The target is a bacterial transcription regulator PadR N-terminal domain-containing protein.

Target sequence: MWWDDSALLGEFEQLVLLALLRLGSGAYGAAIRREIEARAGRRLSTSMAYVTLQRLEAKGLVCSYVGDPTRSRGGRRRKHYLMHDAGRRALVRACRTFTAMAEGLEPELTGAHDA

Starting minibinder sequence: SLKEFLDKLDKLIEKESKFFKSKKAKKNLKEFKEEAKEILEAKAKGASEEEIDDKIENLQQKVEPSGDKNLEKVFIFFLFILDELQ

Modelled complex:
């Protein structure tokens, strides 16, 4: 069970799923990329965002639809992504695993104190 | 330079064209190439990130409903080329 590769999430897959939780139902690719960049303080390439979303969808961890409730009045229709229940469970498992492994390491992980 | 990235796009299309057999598939690939060139040109001219994102999403919406996995592959490789263009 713990070693089931079909449930393992790569780093960018975890970041995308976290961004989906933050953005809610209306998350399109560019918004997801920008949320990760703003929160993580790192640039994320356009290709990585789309490849990651495509991979998550192929794994059944997210689904998508073409909807634009705020842009349909004069804007562009965009592909939106939703986290599937399986994606939610995989993300929770990954976060719990990381938290368990990091427990007690906060001095090392929260600030490198240089001399 | 823009010319270097247009050459990369041309090479991608040429390499992948052997997988596009039907007249419809070849037409779709040709239309894709024209739109991809427009995106590269716009980015090289300093178009905003929002404008480029909109163009990419418009292209994606033409590619994905086609169901053509060869065209989806070309789209992904194009995004890698686009990422290299600064």
């Amino acid at each position: 069970m713990w070693w089931d590769d079909s449930a393992l999430l790569g780093e960018f897959e975890q970041l995308v799923l976290l961004a989906l939780l933050r953005l809610g139902s209306g998350a399109y690719g560019a918004a997801i990329r920008r949320e990760i960049e703003a929160r993580a303080g790192r640039r994320l390439s356009t290709s990585m965002a789309y490849v990651t979303l495509q991979r998550l969808e192929a794994k059944g961890l997210v689904c998508s639809y073409v909807g634009d409730p705020t842009r349909s009045r004069g804007g562009r229709r965009r592909k939106h992504y939703l986290m599937h229940d399986a994606g939610r469970r995989a993300l929770v498992r990954a976060c719990r695993t990381f938290t368990a492994m990091a427990e007690g390491l906060e001095p090392e992980l929260t600030g490198a104190h240089d001399a | 330079s823009l010319k270097e990235f247009l050459d990369k796009l041309d090479k991608l299309i040429e390499k992948e064209s052997k997988f596009f057999k039907s007249k419809k598939a070849k037409k779709n690939l040709k239309e894709f190439k024209e739109e991809a060139k427009e995106i590269l040109e716009a980015k090289a001219k300093g178009a905003s990130e929002e404008e480029i994102d909109d163009k990419i999403e418009n292209l994606q919406q033409k590619v994905e409903p086609s169901g053509d996995k060869n065209l989806e592959k070309v789209f992904i490789f194009f995004l890698f080329i686009l990422d290299e263009l600064q």

All structures and binding outcomes described here are computed predictions rather than measurements.

E57->V + Q60->H in the binder, compared with the starting baseline, is predicted to produce much looser binding. Both positions lie on helix 3. V57 still touches target R78 but cannot form the glutamate's salt bridge. H60 stays against target Y50 and hydrogen-bonds to it, giving up the glutamine's bond to target Y81. Either loss could matter, and the starting design is kept.

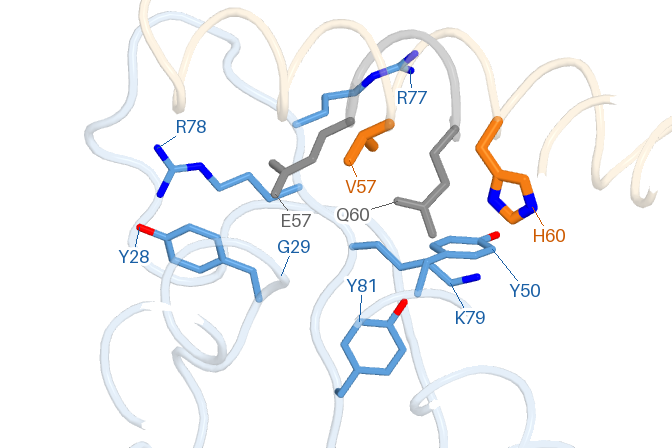
E57->V + Q60->H near target Y50, R78 and Y81, with old side chains gray, new ones orange and target residues blue. The close-ups each come from a single predicted structure, whose polar contacts are dashed; the description keeps to bonds found in a majority of the models.

In this model, E49->K + E57->I appears to leave the binder much worse at binding the target. E49, on helix 3, lay at the fringe of target R34 and R43, and E57 paired with target R78. The variant cannot be placed reliably, so its contacts are unknown. Removing acids and adding a lysine plausibly suits this arginine-rich surface poorly.

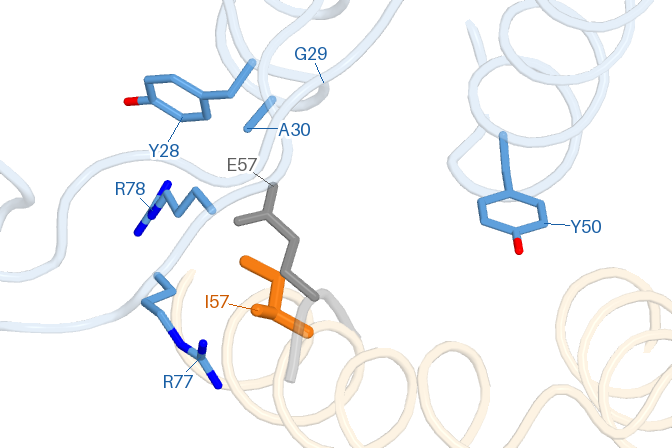
E57->I with target Y28, A30, Y50 and R78.

The binder with F80->L is a stronger predicted hit than the baseline. On helix 4, the phenylalanine rested against target S47, which the leucine only grazes. Meanwhile, binder E57 trades its salt bridge with target R78 for a hydrogen bond to the backbone of target G29 and packing against target A30 and Y50. The smaller side chain may let the binder settle differently. F80->L is carried forward.

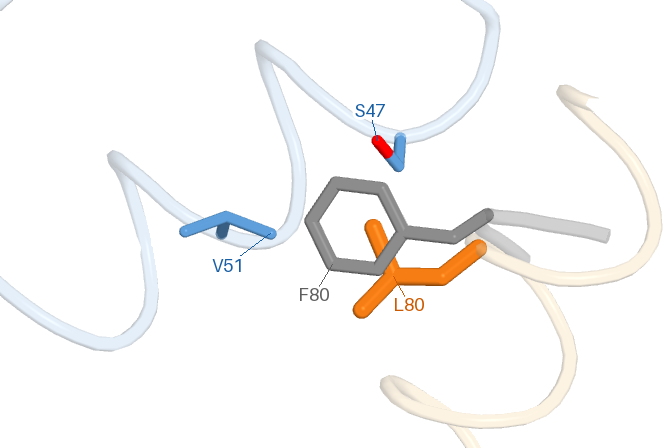
F80->L beside target S47 and V51.

P65->D, set against this new baseline, produces equivalent predicted binding. At the end of helix 3, the proline's contact with target V66 gives way to a salt bridge with target R77. Binder Q61 also gains contacts with target V66 and the backbone of target K79. The gains may only offset the lost proline packing, and the change is not kept.

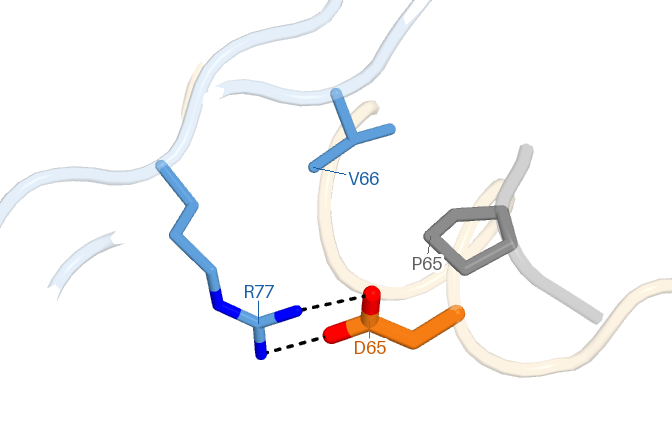
P65->D beside target V66 and R77.

P65->E + I76->P appears, in the model, to make the binder worse at binding the target. E65 loses the contact with target V66 and finds no lasting partner. On helix 4, I76 lay against target Y50 and V51, whereas proline only brushes target V51 and Q54 and may distort the helix. Binder E57 also loses its contacts with target G29 and A30. The baseline stands.

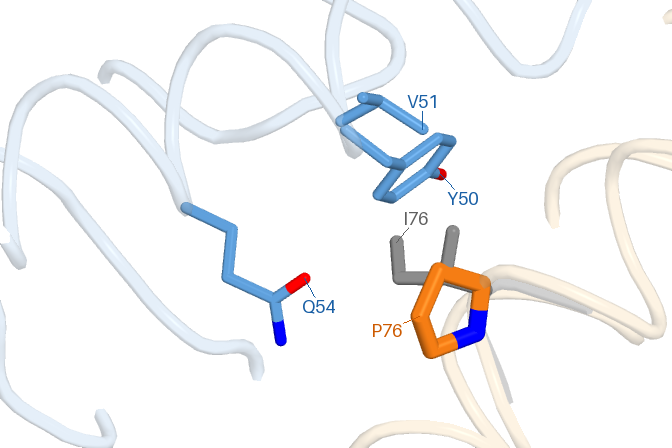
I76->P near target Y50, V51 and Q54.

The variant with E57->T + L82->N is a weaker predicted hit than the baseline. E57 hydrogen-bonded to target Y50 and to the backbone of target G29 and A30, while the shorter threonine merely rests against target R78 and K79. On helix 4, N82 loses the leucine's marginal contact with target T46. The lost hydrogen bonds are the likelier cause, although the pair does not separate the two changes.

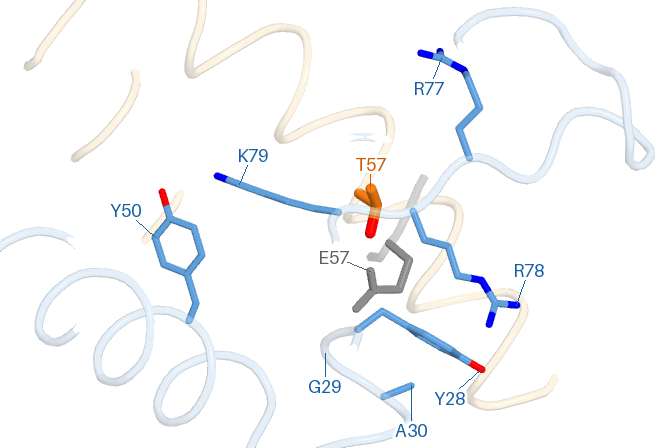
E57->T among target G29, A30, Y50, R78 and K79.

D54->P + L82->D is computed to give much looser binding than the baseline. D54 formed salt bridges with target R76 and R78. Proline makes no lasting contact and is poorly suited to the middle of helix 3, while D82 only skims target S47. The binder shifts on the target, with its D53 leaving target A30 and R34 for T46. Lost charge pairing and helix strain may both contribute.

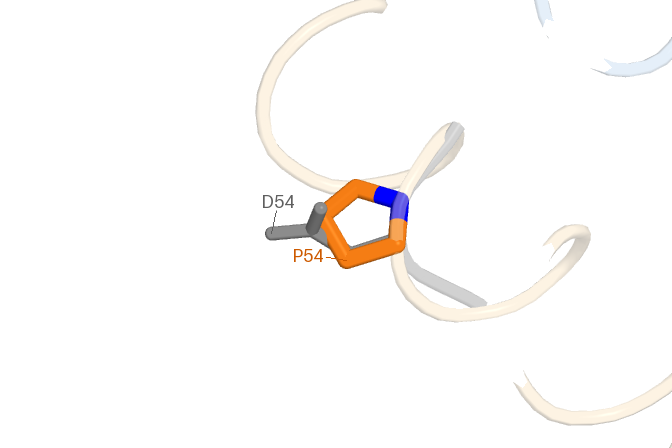
D54->P, with the old binder laid onto the new pose and no target residue close enough to draw.

In this model, E57->D alone leaves the binder much worse at binding the target. Aspartate keeps the charge and still touches target R78, but it loses the packing against target Y28, A30 and Y50 and all the glutamate's hydrogen bonds. Being one methylene shorter, it apparently cannot reach those partners, so negative charge alone seems insufficient here.

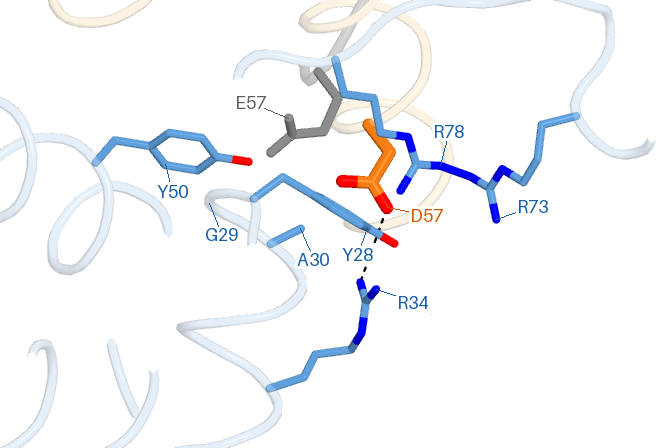
E57->D among target Y28, G29, A30, Y50 and R78.

With Q61->A, the binder is a stronger predicted hit than the baseline. Alanine sits against target R77 and R78 just as glutamine did, and binder Q86 gains a hydrogen bond to target T46. The local contacts do not explain the gain, though a small, helix-favoring residue may fit more easily against this target loop. Q61->A joins F80->L in the baseline.

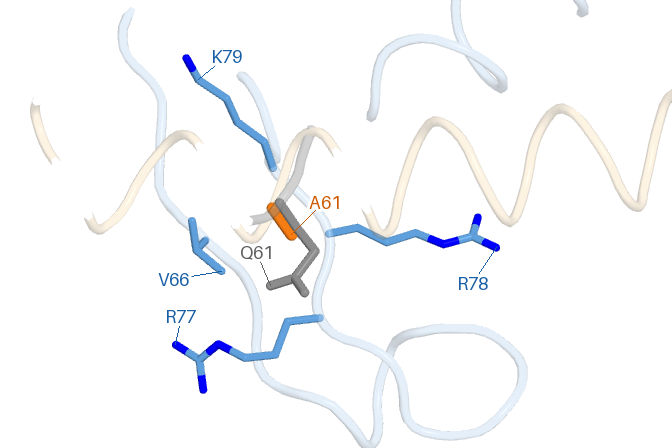
Q61->A beside target R77 and R78.

E64->K produces predicted binding equivalent to that of the updated baseline. E64, late in helix 3, lay against target V66 and K79 and formed a salt bridge with the latter. Lysine holds no lasting contact. That a charge reversal makes so little difference suggests this bridge contributes little. E64 is retained.

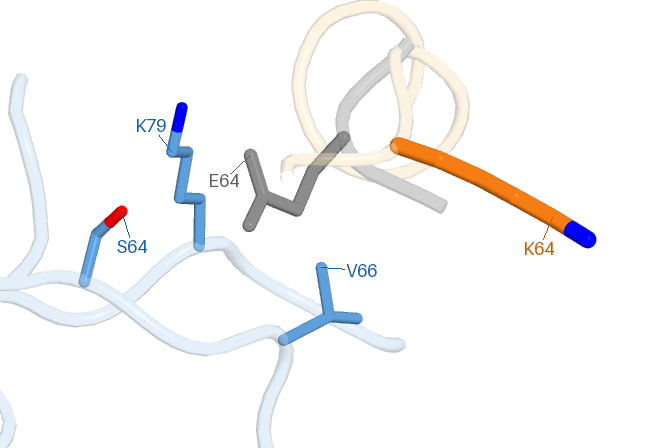
E64->K near target S64, V66 and K79.

As modelled, D53->V leaves the binder worse at binding the target. On helix 3, D53 rested against target A30 and formed salt bridges with target R33 and R34. Valine only grazes A30 and R33, and binder E57 loses its bond to the backbone of target G29. A branched, nonpolar side chain seems a poor match for these arginines.

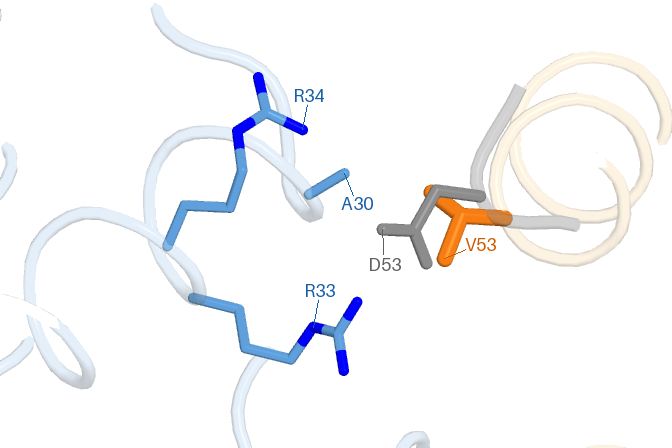
D53->V facing target A30, R33 and R34.

The binder carrying E50->Q is a predicted hit comparable to the baseline. The neutral amide gives up the salt bridge that this helix 3 glutamate made with target R73 and gains no replacement. The pairing appears dispensable, perhaps because it is peripheral, and the change is not adopted.

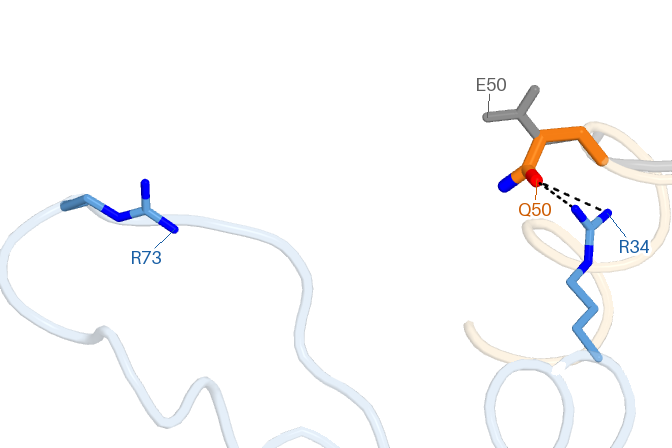
E50->Q near target R34 and R73.

E64->W, compared with the baseline, yields equivalent computed binding. Tryptophan preserves the packing against target V66 and K79 but not the salt bridge. Together with the lysine variant, this suggests that binder position 64 is permissive and that added bulk brings no benefit. The baseline is unchanged.

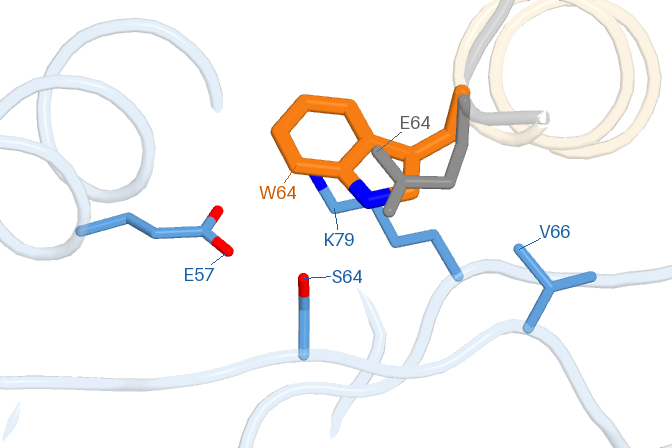
E64->W beside target S64, V66 and K79.

In the model, I56->M + E72->Q appears to leave the binder much worse at binding the target. M56, on helix 3, touches target Y50 as isoleucine did, and Q72, on helix 4, loses only a faint contact with target Q54. Binder I76, however, comes away from Y50, and binder Q86 loses its bond to target T46. Packing around the tyrosine may be disturbed, but these modest differences do not fully explain so large a drop.

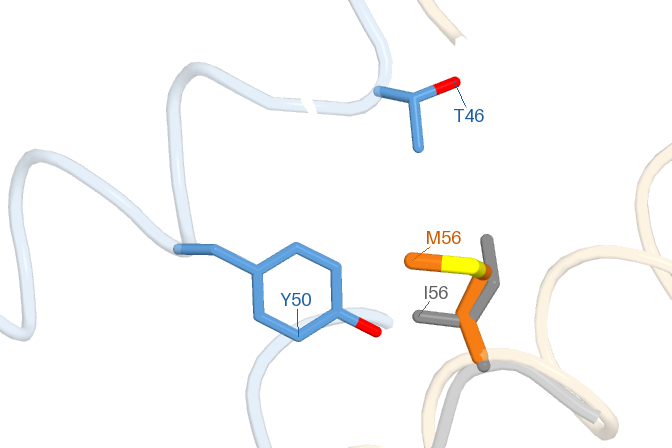
I56->M beside target T46 and Y50.

The variant with D53->E is a weaker predicted hit than the baseline. Glutamate keeps the contact with target A30 and the salt bridges with target R33 and R34, so the contacts do not account for the result. Since valine also fares worse, this site may need both the charge and the short reach of aspartate.

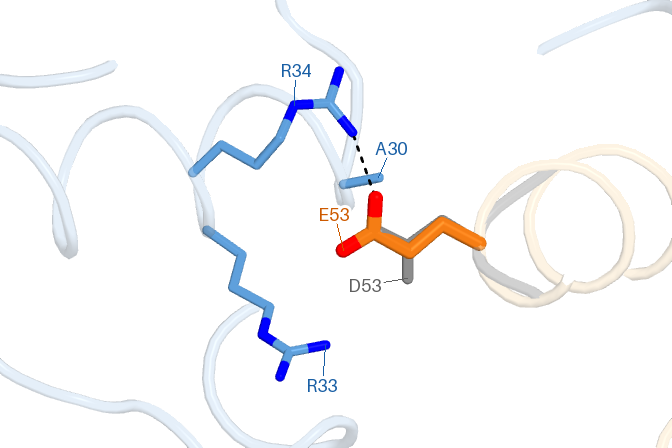
D53->E facing target A30, R33 and R34.

Q60->N in the binder is predicted to give binding equivalent to the baseline. Like glutamine, asparagine lies against target Y50 and K79 and hydrogen-bonds to target Y81. Either amide seems able to serve here, and Q60 stays.

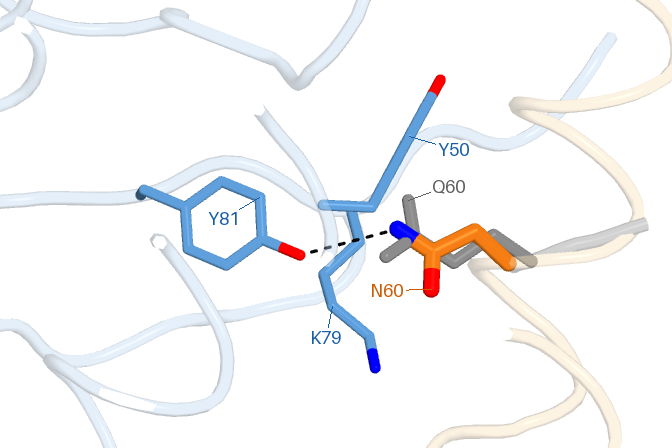
Q60->N among target Y50, K79 and Y81.

In this model, K55->M + P65->D appears to make the binder better at binding the target. On helix 3, K55 had no lasting partner, and methionine lightly touches target R76. D65 again exchanges contact with target V66 for a salt bridge with target R77. Binder E51 now pairs with R76, and binder N58 hydrogen-bonds to the backbone of R77.

Removing a positive charge may ease the approach of this arginine-rich loop. P65->D alone made no clear difference on an earlier baseline, but K55->M is not tested alone, so the gain belongs to the pair. Both changes are carried forward.

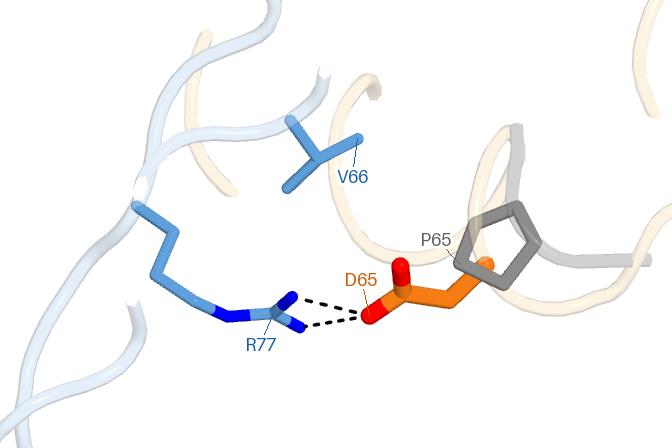
P65->D with target V66 and R77.

The binder with E72->L is a predicted hit comparable to this baseline. Leucine settles against target Q54, which the glutamate only skimmed, but binder F75 and I76 lose contact with target Y50. The gain and losses may cancel, and the change is not kept.

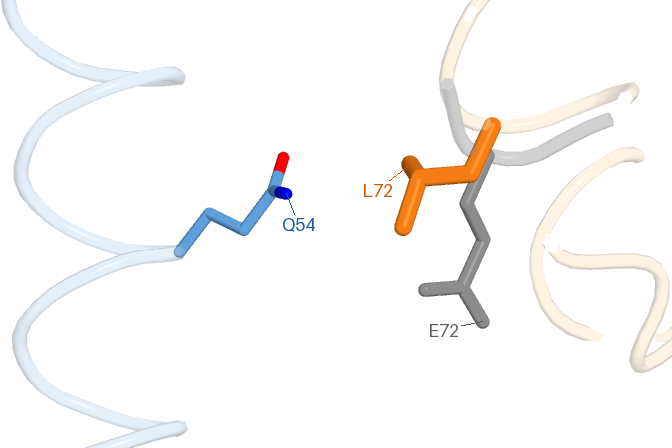
E72->L beside target Q54.

Q60->N, now on the baseline containing M55 and D65, again produces equivalent predicted binding. The packing against target Y50 and K79 and the hydrogen bond to target Y81 persist, so the shorter amide appears tolerated without offering an advantage. Q60 is retained.

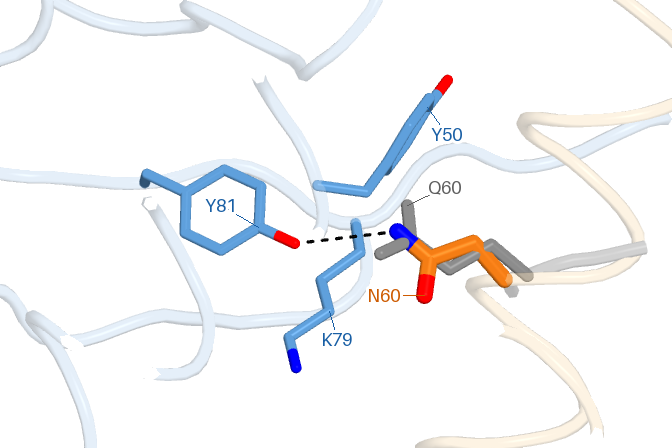
Q60->N with target Y50, K79 and Y81.

The best design overall combines K55->M + Q61->A + P65->D + F80->L. It is predicted to bind far better than the starting design, with a confidently modelled interface.

Final sequence: SLKEFLDKLDKLIEKESKFFKSKKAKKNLKEFKEEAKEILEAKAKGASEEEIDDMIENLQAKVEDSGDKNLEKVFIFFLLILDELQ

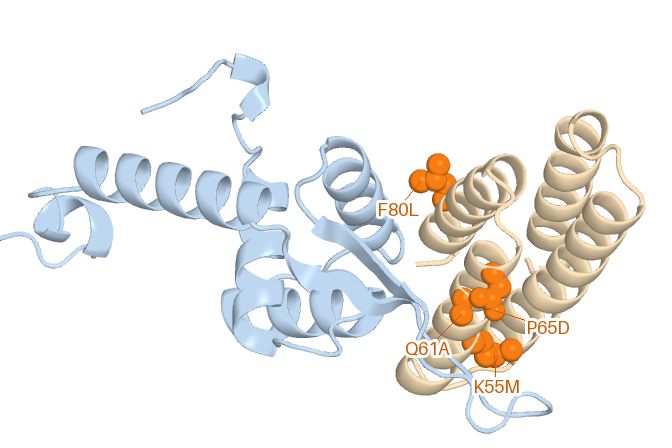
The final complex, with the target pale blue, the binder pale orange and side chains that differ from the start shown as orange spheres.

Against this target, the predictions favor an acidic helix 3 with side chains of the right length. Binder position 57 needs glutamate, which reaches target Y50 and the backbone at A30, and position 53 does best with aspartate facing target R33 and R34. In the final model, binder E49, E51, D54 and D65 pair with target R43, R76, R78 and R77, respectively.

Target Y50 is surrounded by binder I56, F75, I76 and L79, along with an amide at position 60 that bonds to target Y81. Binder D83, never varied, hydrogen-bonds to target S47 and the backbone of T46. The predictions also favor alanine over glutamine at binder position 61, leucine over phenylalanine at 80, and methionine at 55 together with aspartate at 65. Binder positions 50, 64 and 72 tolerate the single changes tried.

The modelled outcomes argue against shortening or replacing binder E57 and against lengthening or neutralizing binder D53. On the weaker evidence of paired changes, they also discourage prolines within the contacting helices, lysine at binder position 49 and methionine at 56.